# Antibody variants at a helical site on an Hpt domain

A single histidine stood out among the acidic and hydrophobic side chains of this site, which spanned several helices and a short glycine-rich loop. The target was an Hpt domain-containing protein from Ignavibacteria, possibly one domain of it, and the binder was an antibody Fv. All structures and outcomes here were computed, and none was measured in a laboratory.

Target: MRNNLNSAEFKYIRLDYLDELTGGDEEIMEEMLKLFLENTPVSLKNLGELCTQKNYEELKKAAHKFKPTLSYVGILELEGVVPEIEKLAGEADPEGKIPELLKELAFYCEKGVQEISSYFNKKQE

Starting Fv: VH: EVQLVESGGGLVKPGGSLKLSCAASGFEFSKNWMSWVRQSPEKRLEWVATIKNDGSEKYYPDSVKGRFTISRDNAKNTLYLQMSSLRSDDTAIYYCTRYVEVLGGFAYWGQGTILTVSS VL: DIVVTQSPKFMSTSAGDRVSITCKARQDLDLGFNWYQQKPGQSPKLLIYRATSRLTGVPDRFTGSGSGTDFTLTISSVQSEDVADYFCQQAYTLPSTFGAGTKLELK

Predicted structure:
């Protein structure tokens, strides 16, 4: 009981949207959470590198591609952050705001990764 | 255990009508989008209809639009497909499926019910 | 409607062989692509979603690859229980459409 998603204690992760998208199927919800764990560190690194290189065309594409995965985990503190990165990349970041948005993104994504990893570690036990 | 059991298939003349049913169990039916997918005698798969979990949205390809109506009764955990103006190329096995929006795919399939449209 | 072209239509192979099935679209589908297996006398079963992700319980000899317009299902070492029809599905937009199928047989 305490090792299923309905009883999990998440502080940053909110599953309301994913629950709707999967029709409450815990097995499929867990598959989507595993994708978040696997892809998020790589995506954050890639976004950071593209930002440092000022490769705004590829940064915009990478941000666009990351957006759905992030939306599934419902971190309220990140609402609008990836869409703003995508928008500013399309404008070549004229005020240099993307680096700070990426720091905010990384901070909360790491919190989400920690919560989801803890959930799966407990389930393995 | 997820179970989807289709019924109501049979032999119908061209221009006829038939209503298929699918009894669902083992999952929260009222939280799930549902679809019908058919398989022709040549084994080709074709999506036929999708209905939102609350029944408020229904989607069809052009091949059946205006002739087929998907519906559901969440109190009875039952999905329906009302078919009219049937043609010989509607002959197929009709599968009840659970549509998973995040996958854009059909995660669970019933055993199917056979519709034959023959003159 | 997005047309998905699947090849080959038929494949006869030996147990242990590596086989590949290809689906192509004329437009970028990103990762909106799924693969299904239908064993004789059974209903289709979802194997691969989002082009490359195996559903839980699918053997790791099944690999989905590709993105955009070209997608491949590879079976790295065919087993007797893999005798089936295989179908791809574009999951990018409605109406969702399927490839024509590939029948895999053992010699």
């Amino acid at each position: 009981m305490r090792n299923n998603l309905n009883s999990a204690e998440f502080k940053y992760i909110r599953l309301d949207y994913l629950d709707e998208l999967t029709g409450g199927d815990e097995e499929i919800m867990e598959e989507m959470l595993k994708l978040f764990l696997e892809n998020t560190p790589v995506s954050l690194k890639n976004l950071g590198e593209l930002c440092t290189q000022k490769n705004y065309e590829e940064l915009k594409k990478a941000a666009h591609k990351f957006k759905p995965t992030l939306s599934y985990v419902g971190i309220l503190e990140l609402e609008g952050v990836v869409p703003e990165i995508e928008k500013l990349a399309g404008e070549a970041d004229p005020e240099g705001k993307i680096p700070e948005l990426l720091k905010e993104l990384a901070f909360y994504c790491e919190k989400g990764v920690q919560e989801i990893s803890s959930y799966f570690n407990k389930k393995q036990e | 255990e997820v179970q989807l059991v289709e019924s109501g298939g049979g032999l119908v003349k061209p221009g006829g009508s038939l209503k298929l049913s699918c009894a669902a169990s083992g999952f929260e039916f009222s939280k799930n989008w549902m679809s019908w997918v058919r398989q022709s005698p040549e084994k080709r798969l074709e999506w036929v209809a999708t209905i939102k979990n609350d029944g408020s949205e229904k989607y069809y390809p052009d091949s059946v639009k205006g002739r087929f109506t998907i519906s559901r009764d969440n109190a009875k955990n039952t999905l329906y497909l009302q078919m009219s103006s049937l043609r010989s190329d509607d002959t197929a096995i009709y599968y009840c499926t659970r549509y998973v929006e995040v996958l854009g795919g059909f995660a669970y399939w019933g055993q199917g019910t056979i519709l034959t449209v023959s003159s | 409607d997005i047309v998905v072209t699947q090849s080959p239509k038929f494949m006869s192979t030996s147990a242990g062989d590596r086989v590949s099935i290809t689906c192509k679209a004329r437009q970028d589908l990103d990762l909106g692509f799924n693969w299904y297996q239908q064993k004789p006398g059974q209903s289709p079963k979802l194997l691969i979603y989002r082009a490359t992700s195996r559903l839980t319980g699918v053997p790791d000899r099944f690999t989905g690859s590709g993105s955009g317009t070209d997608f491949t299902l590879t079976i790295s070492s065919v087993q007797s229980e893999d005798v089936a029809d295989y179908f791809c599905q574009q999951a990018y937009t409605l109406p969702s459409t399927f490839g024509a199928g590939t029948k895999l047989e053992l010699k």

Numbering runs sequentially along each chain, without an antibody scheme. In the starting model, heavy-chain CDR-H3 lay against target L21, I28, M32 and Y72, while heavy-chain K31 and R98 paired with target D19 and D25. Each variant was made from the best design so far, called the working design, and compared with it.

## 1. Heavy-chain E101D + light-chain Y49T

This variant was predicted to bind more weakly than the working design. Heavy-chain E101 had rested against target L21, their backbones hydrogen-bonded, and light-chain Y49 had grazed target E31 and M32. The variant could not be placed reliably. Either shorter side chain may have left hydrophobic surface uncovered.

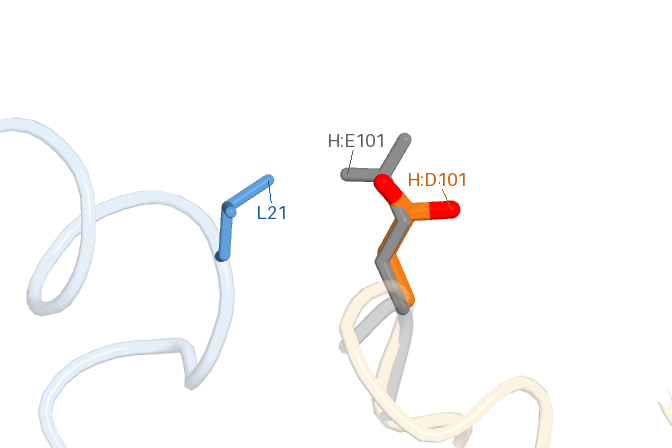
Heavy-chain E101D beside target L21, with the old side chain gray, the new one orange and target residues blue. These views use one predicted model apiece and draw its polar contacts as dashes; the text follows the consensus of the predictions, so the two can differ.

## 2. Heavy-chain K31S + R98E

The binder bearing K31S + R98E was predicted to engage the target far less tightly, with no dependable binding position. Both original residues had formed salt bridges, to target D19 and D25 respectively. Serine removed one positive charge and glutamate reversed the other, probably repelling D25.

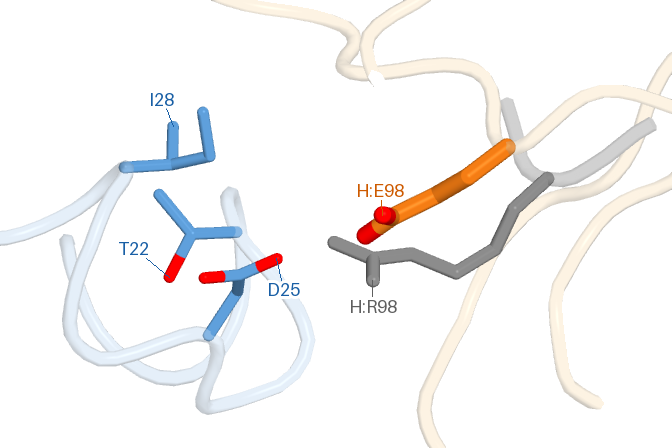
Heavy-chain R98E with target T22, D25 and I28.

## 3. Heavy-chain K31L + N32F + V100I

Carrying these changes, the binder was greatly impaired in predicted binding, and its placement was uncertain. Leucine could not keep the salt bridge to target D19, nor phenylalanine the hydrogen bond to the target G23 backbone. Isoleucine added bulk where valine had met target I28. Their separate costs were unresolved.

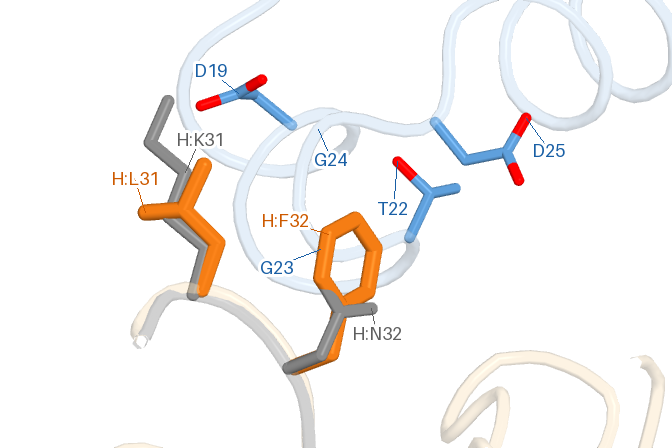
Heavy-chain N32F and K31L with target D19, T22, G23, G24 and D25.

## 4. Heavy-chain K31R + L103Y

For this variant, the modelled interface bound better, and it became the working design. Arginine kept the salt bridge to target D19. Tyrosine preserved leucine's contact with target I28 and added a hydrogen bond to target E31, plausibly suiting a spot where hydrophobic and acidic surfaces met. Elsewhere, light-chain D30 gained a hydrogen bond to target H64, and light-chain Y49 settled against target M32.

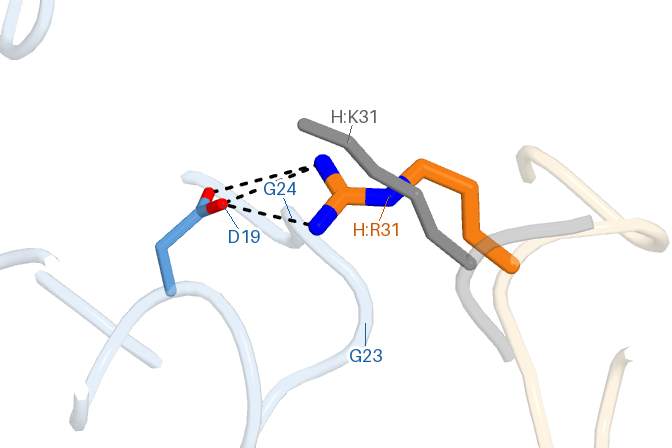
Heavy-chain K31R with target D19, G23 and G24.

## 5. Heavy-chain E28Q + light-chain S53N

The predicted verdict on this pair was beneficial, and both were carried forward. Heavy-chain E28 had hydrogen-bonded to the backbone of target M1, whereas glutamine bonded to that of target G24. Shedding a negative charge near the acidic loop may have helped. Light-chain N53 only brushed target L35, as serine had.

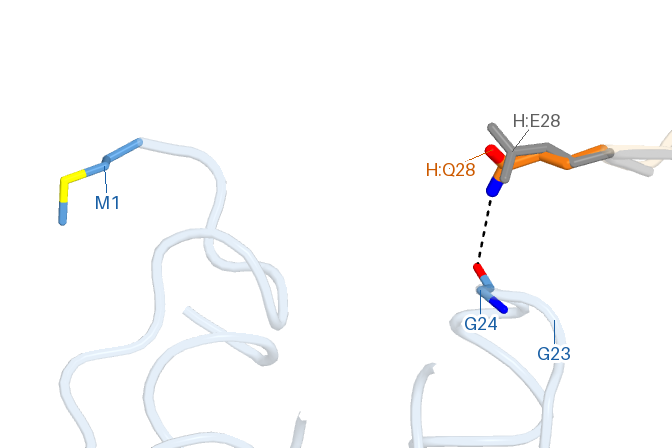
Heavy-chain E28Q with target M1, G23 and G24.

## 6. Heavy-chain R31I + V102L

Together, R31I + V102L sharply decreased predicted affinity and left the complex ill-defined. Isoleucine had no charge to offer target D19. Heavy-chain V102 had nestled among target L21, T22, M32 and Y72, where leucine might have been too long, though it was not tested alone.

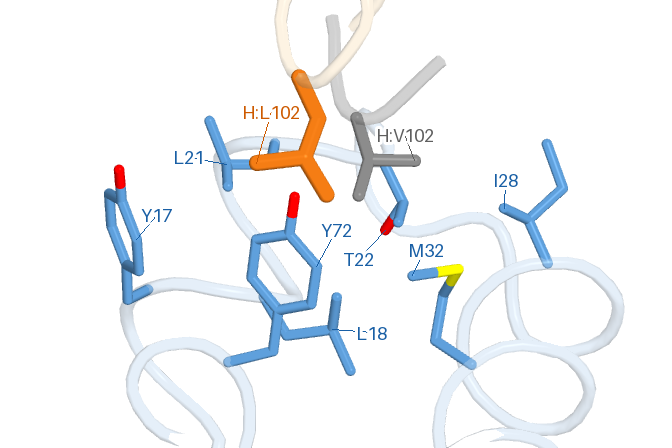
Heavy-chain V102L with target L21, T22, M32, Y72 and neighbouring residues.

## 7. Heavy-chain R31I + E101W + Y103K

Against the working design, this variant was predicted to bind far more weakly. No trustworthy arrangement emerged. Besides giving up the charge facing target D19, it put a bulky ring beside target L21 and replaced the tyrosine covering target I28 with a flexible, charged chain.

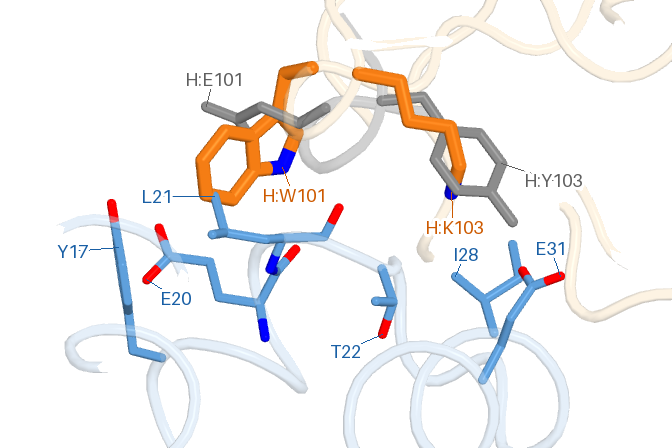
Heavy-chain E101W and Y103K with target E20, L21, I28, E31 and neighbouring residues.

## 8. Heavy-chain R31H + Y103D

The binder bearing R31H + Y103D engaged the target much less tightly in the prediction and could not be positioned reliably. Histidine, shorter and mostly neutral, was probably a poor partner for target D19. Aspartate put negative charge where tyrosine had touched target I28 and bonded to target E31.

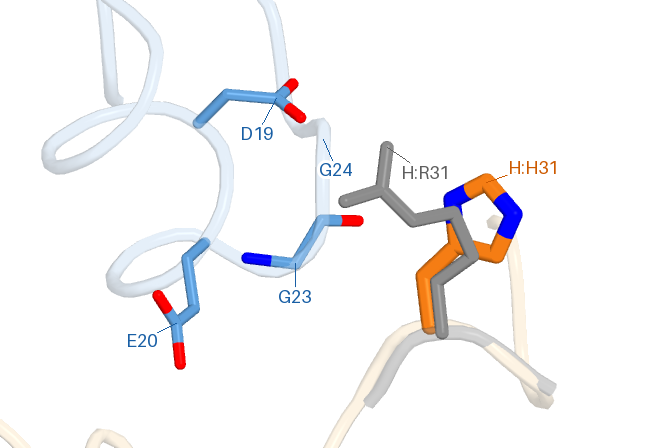
Heavy-chain R31H with target D19, E20, G23 and G24.

## 9. Light-chain D30N

Carrying D30N, the binder was impaired in predicted binding. Asparagine still touched and hydrogen-bonded to target H64, while a hydrogen bond to target E31 shifted from the light-chain T56 backbone to light-chain Y49. These contacts explained little, but the lost negative charge may have mattered near target H64 and K65.

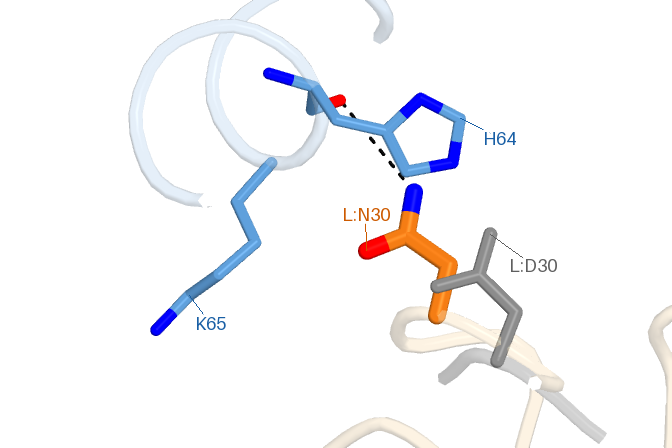
Light-chain D30N with target H64 and K65.

## 10. Heavy-chain R31K + Y99L + light-chain L31D

This variant's modelled interface bound about as well as the working design's, which was retained. Lysine kept the salt bridge to target D19, and heavy-chain position 99 had no lasting contact with either residue. Light-chain D31 gave up leucine's contact with target K65. A few other contacts lapsed, and heavy-chain E101 came close to the like-charged target E20, with no clear net effect.

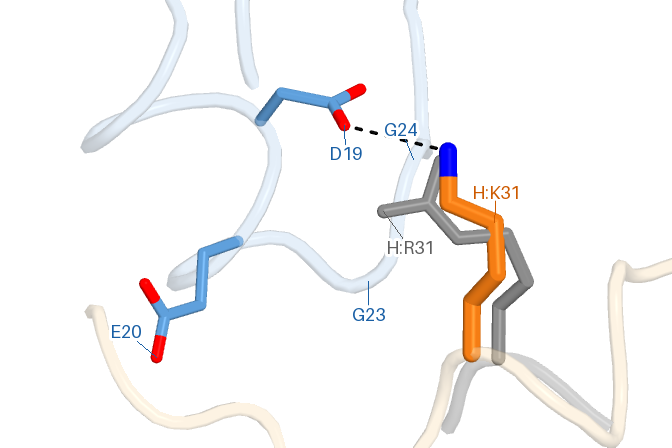
Heavy-chain R31K with target D19, E20, G23 and G24.

## 11. Heavy-chain R31K + light-chain F33L + L94I

This combination was computed to be essentially inconsequential and was not adopted. Neither light-chain position touched the target consistently, before or after. Lysine again paired with target D19, suggesting that either long cation served and that tyrosine had supplied the gain in variant 4.

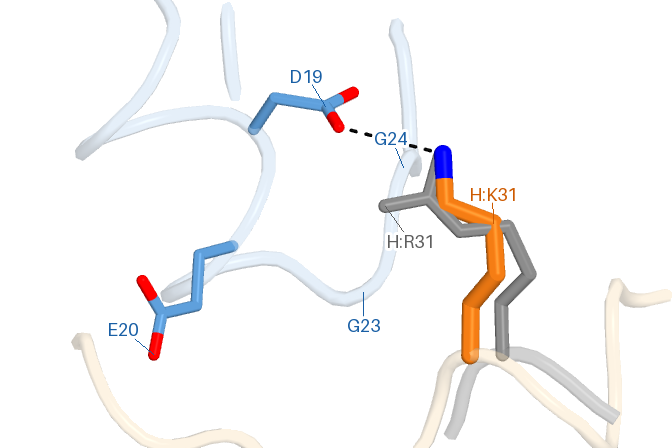
Heavy-chain R31K beside target D19, E20, G23 and G24.

## 12. Heavy-chain R98Y + light-chain L55F

These changes greatly decreased predicted affinity, leaving no credible binding geometry. Tyrosine could not reproduce arginine's salt bridge to target D25. That seemed the likelier cause, since light-chain L55 had only skimmed target E31, but crowding by phenylalanine was not excluded.

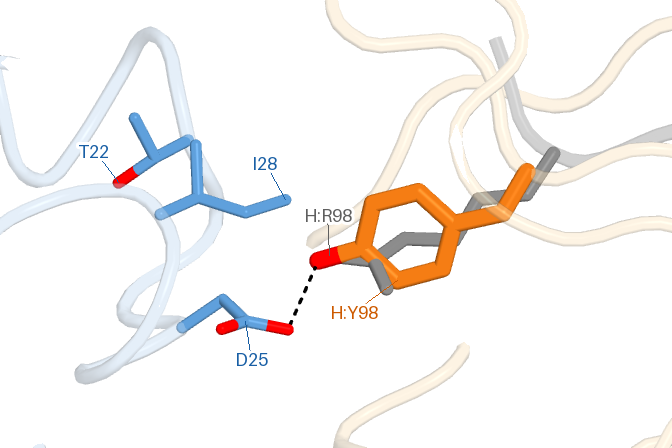
Heavy-chain R98Y with target T22, D25 and I28.

## 13. Heavy-chain R98K + light-chain N53H

This variant was expected to bind more weakly than the working design. Lysine retained the salt bridge to target D25 but lost arginine's close packing there, while histidine made fuller contact with target L35. Arginine's broad guanidinium group may have fitted better, although the changes were not separated.

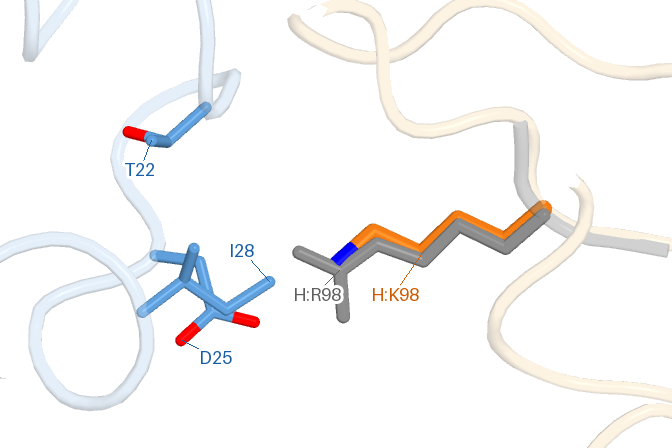
Heavy-chain R98K with target T22, D25 and I28.

## 14. Heavy-chain R98Y + Y103D + light-chain R50I

The binder bearing these changes was predicted to engage far less tightly, and its position was unresolved. It again removed the charge facing target D25 and put an acid near target E31. It also shortened the light-chain side chain lying against target P68, at unknown cost.

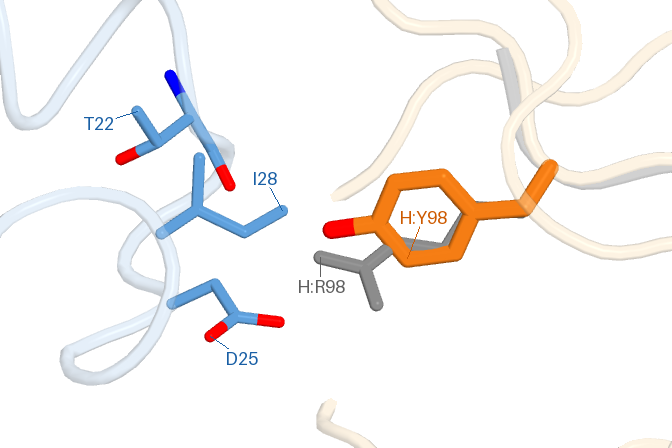
Heavy-chain R98Y beside target T22, D25 and I28.

## 15. Light-chain D30T

Carrying D30T, the binder was impaired in modelled binding. Threonine lost the hold on target H64 and only grazed target K65. Rearrangements nearby, including a new hydrogen bond from light-chain R50 to target Y72, did not compensate. As with asparagine, a neutral residue appeared to serve less well than aspartate.

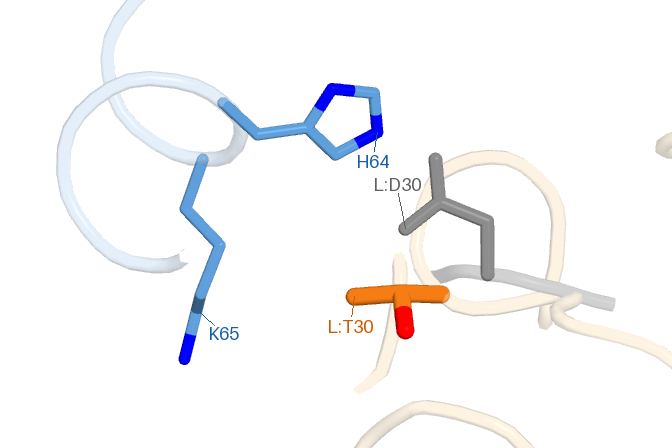
Light-chain D30T with target H64 and K65.

## 16. Heavy-chain E101L

With E101L, the interface was predicted to bind better, and this became the working design. Leucine stayed against target L21, although the backbone hydrogen bond was absent from this model. It probably offered a better hydrophobic match and removed an acid near target E20. That reading fitted the setback with aspartate, while the tryptophan variant had carried other potentially costly changes.

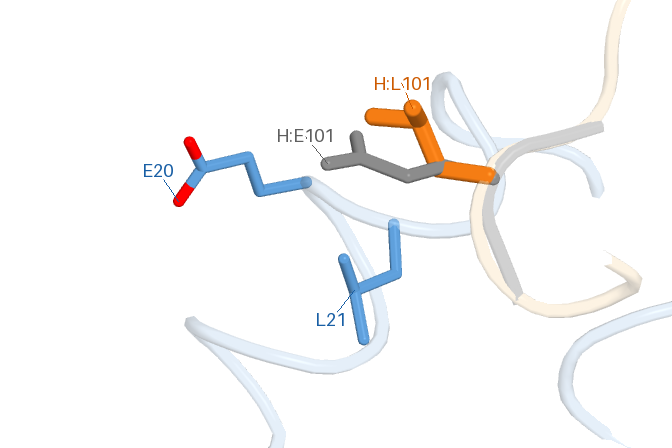
Heavy-chain E101L with target E20 and L21.

## 17. Heavy-chain Y99L + light-chain Y49F + T52D

The computed verdict on this set was beneficial, and all were kept. Light-chain F49 extended tyrosine's contact with target M32 to target L35. Light-chain D52 formed a salt bridge with target K65, where threonine had made no lasting contact. Heavy-chain L99 stayed clear of the target, so the light-chain changes were the likelier contributors, though neither was isolated.

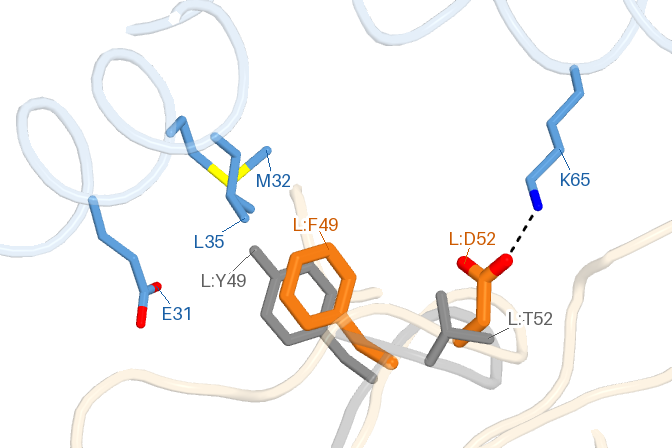
Light-chain Y49F and T52D with target E31, M32, L35 and K65.

## The final design

Variant 17 was the best overall, with a confidently modelled interface and far better predicted binding than the start. It combined heavy-chain E28Q + K31R + Y99L + E101L + L103Y with light-chain Y49F + T52D + S53N. In its model, heavy-chain L101 regained the backbone hydrogen bond to target L21.

Final Fv: VH: EVQLVESGGGLVKPGGSLKLSCAASGFQFSRNWMSWVRQSPEKRLEWVATIKNDGSEKYYPDSVKGRFTISRDNAKNTLYLQMSSLRSDDTAIYYCTRLVLVYGGFAYWGQGTILTVSS VL: DIVVTQSPKFMSTSAGDRVSITCKARQDLDLGFNWYQQKPGQSPKLLIFRADNRLTGVPDRFTGSGSGTDFTLTISSVQSEDVADYFCQQAYTLPSTFGAGTKLELK

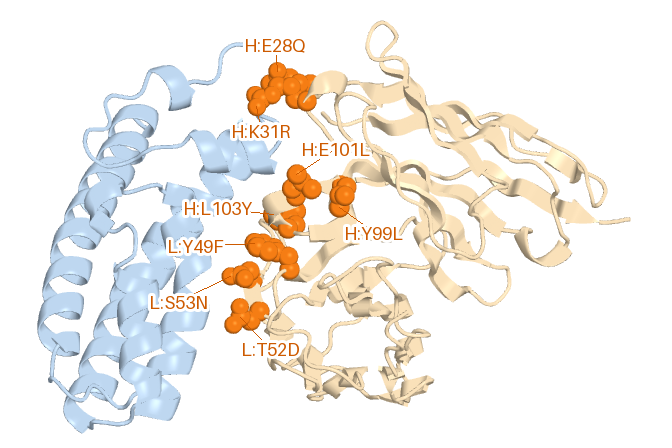
The final complex, with the target pale blue, the binder pale orange and side chains that differ from the start as orange spheres.

## What the predictions favored

At the target's acidic edge, the predictions favored arginine or lysine at heavy-chain 31 facing D19, and arginine at heavy-chain 98 facing D25. Every variant that abandoned either charge fared far worse, though always alongside other changes. Neutral amides at heavy-chain 28 and 32 suited the backbone of the glycine loop.

Across the target's hydrophobic centre of L21, I28, M32, L35 and Y72, the best model used heavy-chain V100, L101 and V102 with light-chain F49. Heavy-chain Y103 both covered target I28 and bonded to target E31. Near target H64 and K65, the predictions favored aspartates at light-chain 30 and, less certainly, 52.

The things to avoid were acids at heavy-chain 98, 101 or 103 and neutral replacements for light-chain D30. Extra bulk at heavy-chain 32, 100 or 102 remained suspect, having appeared only in poorly rated combinations.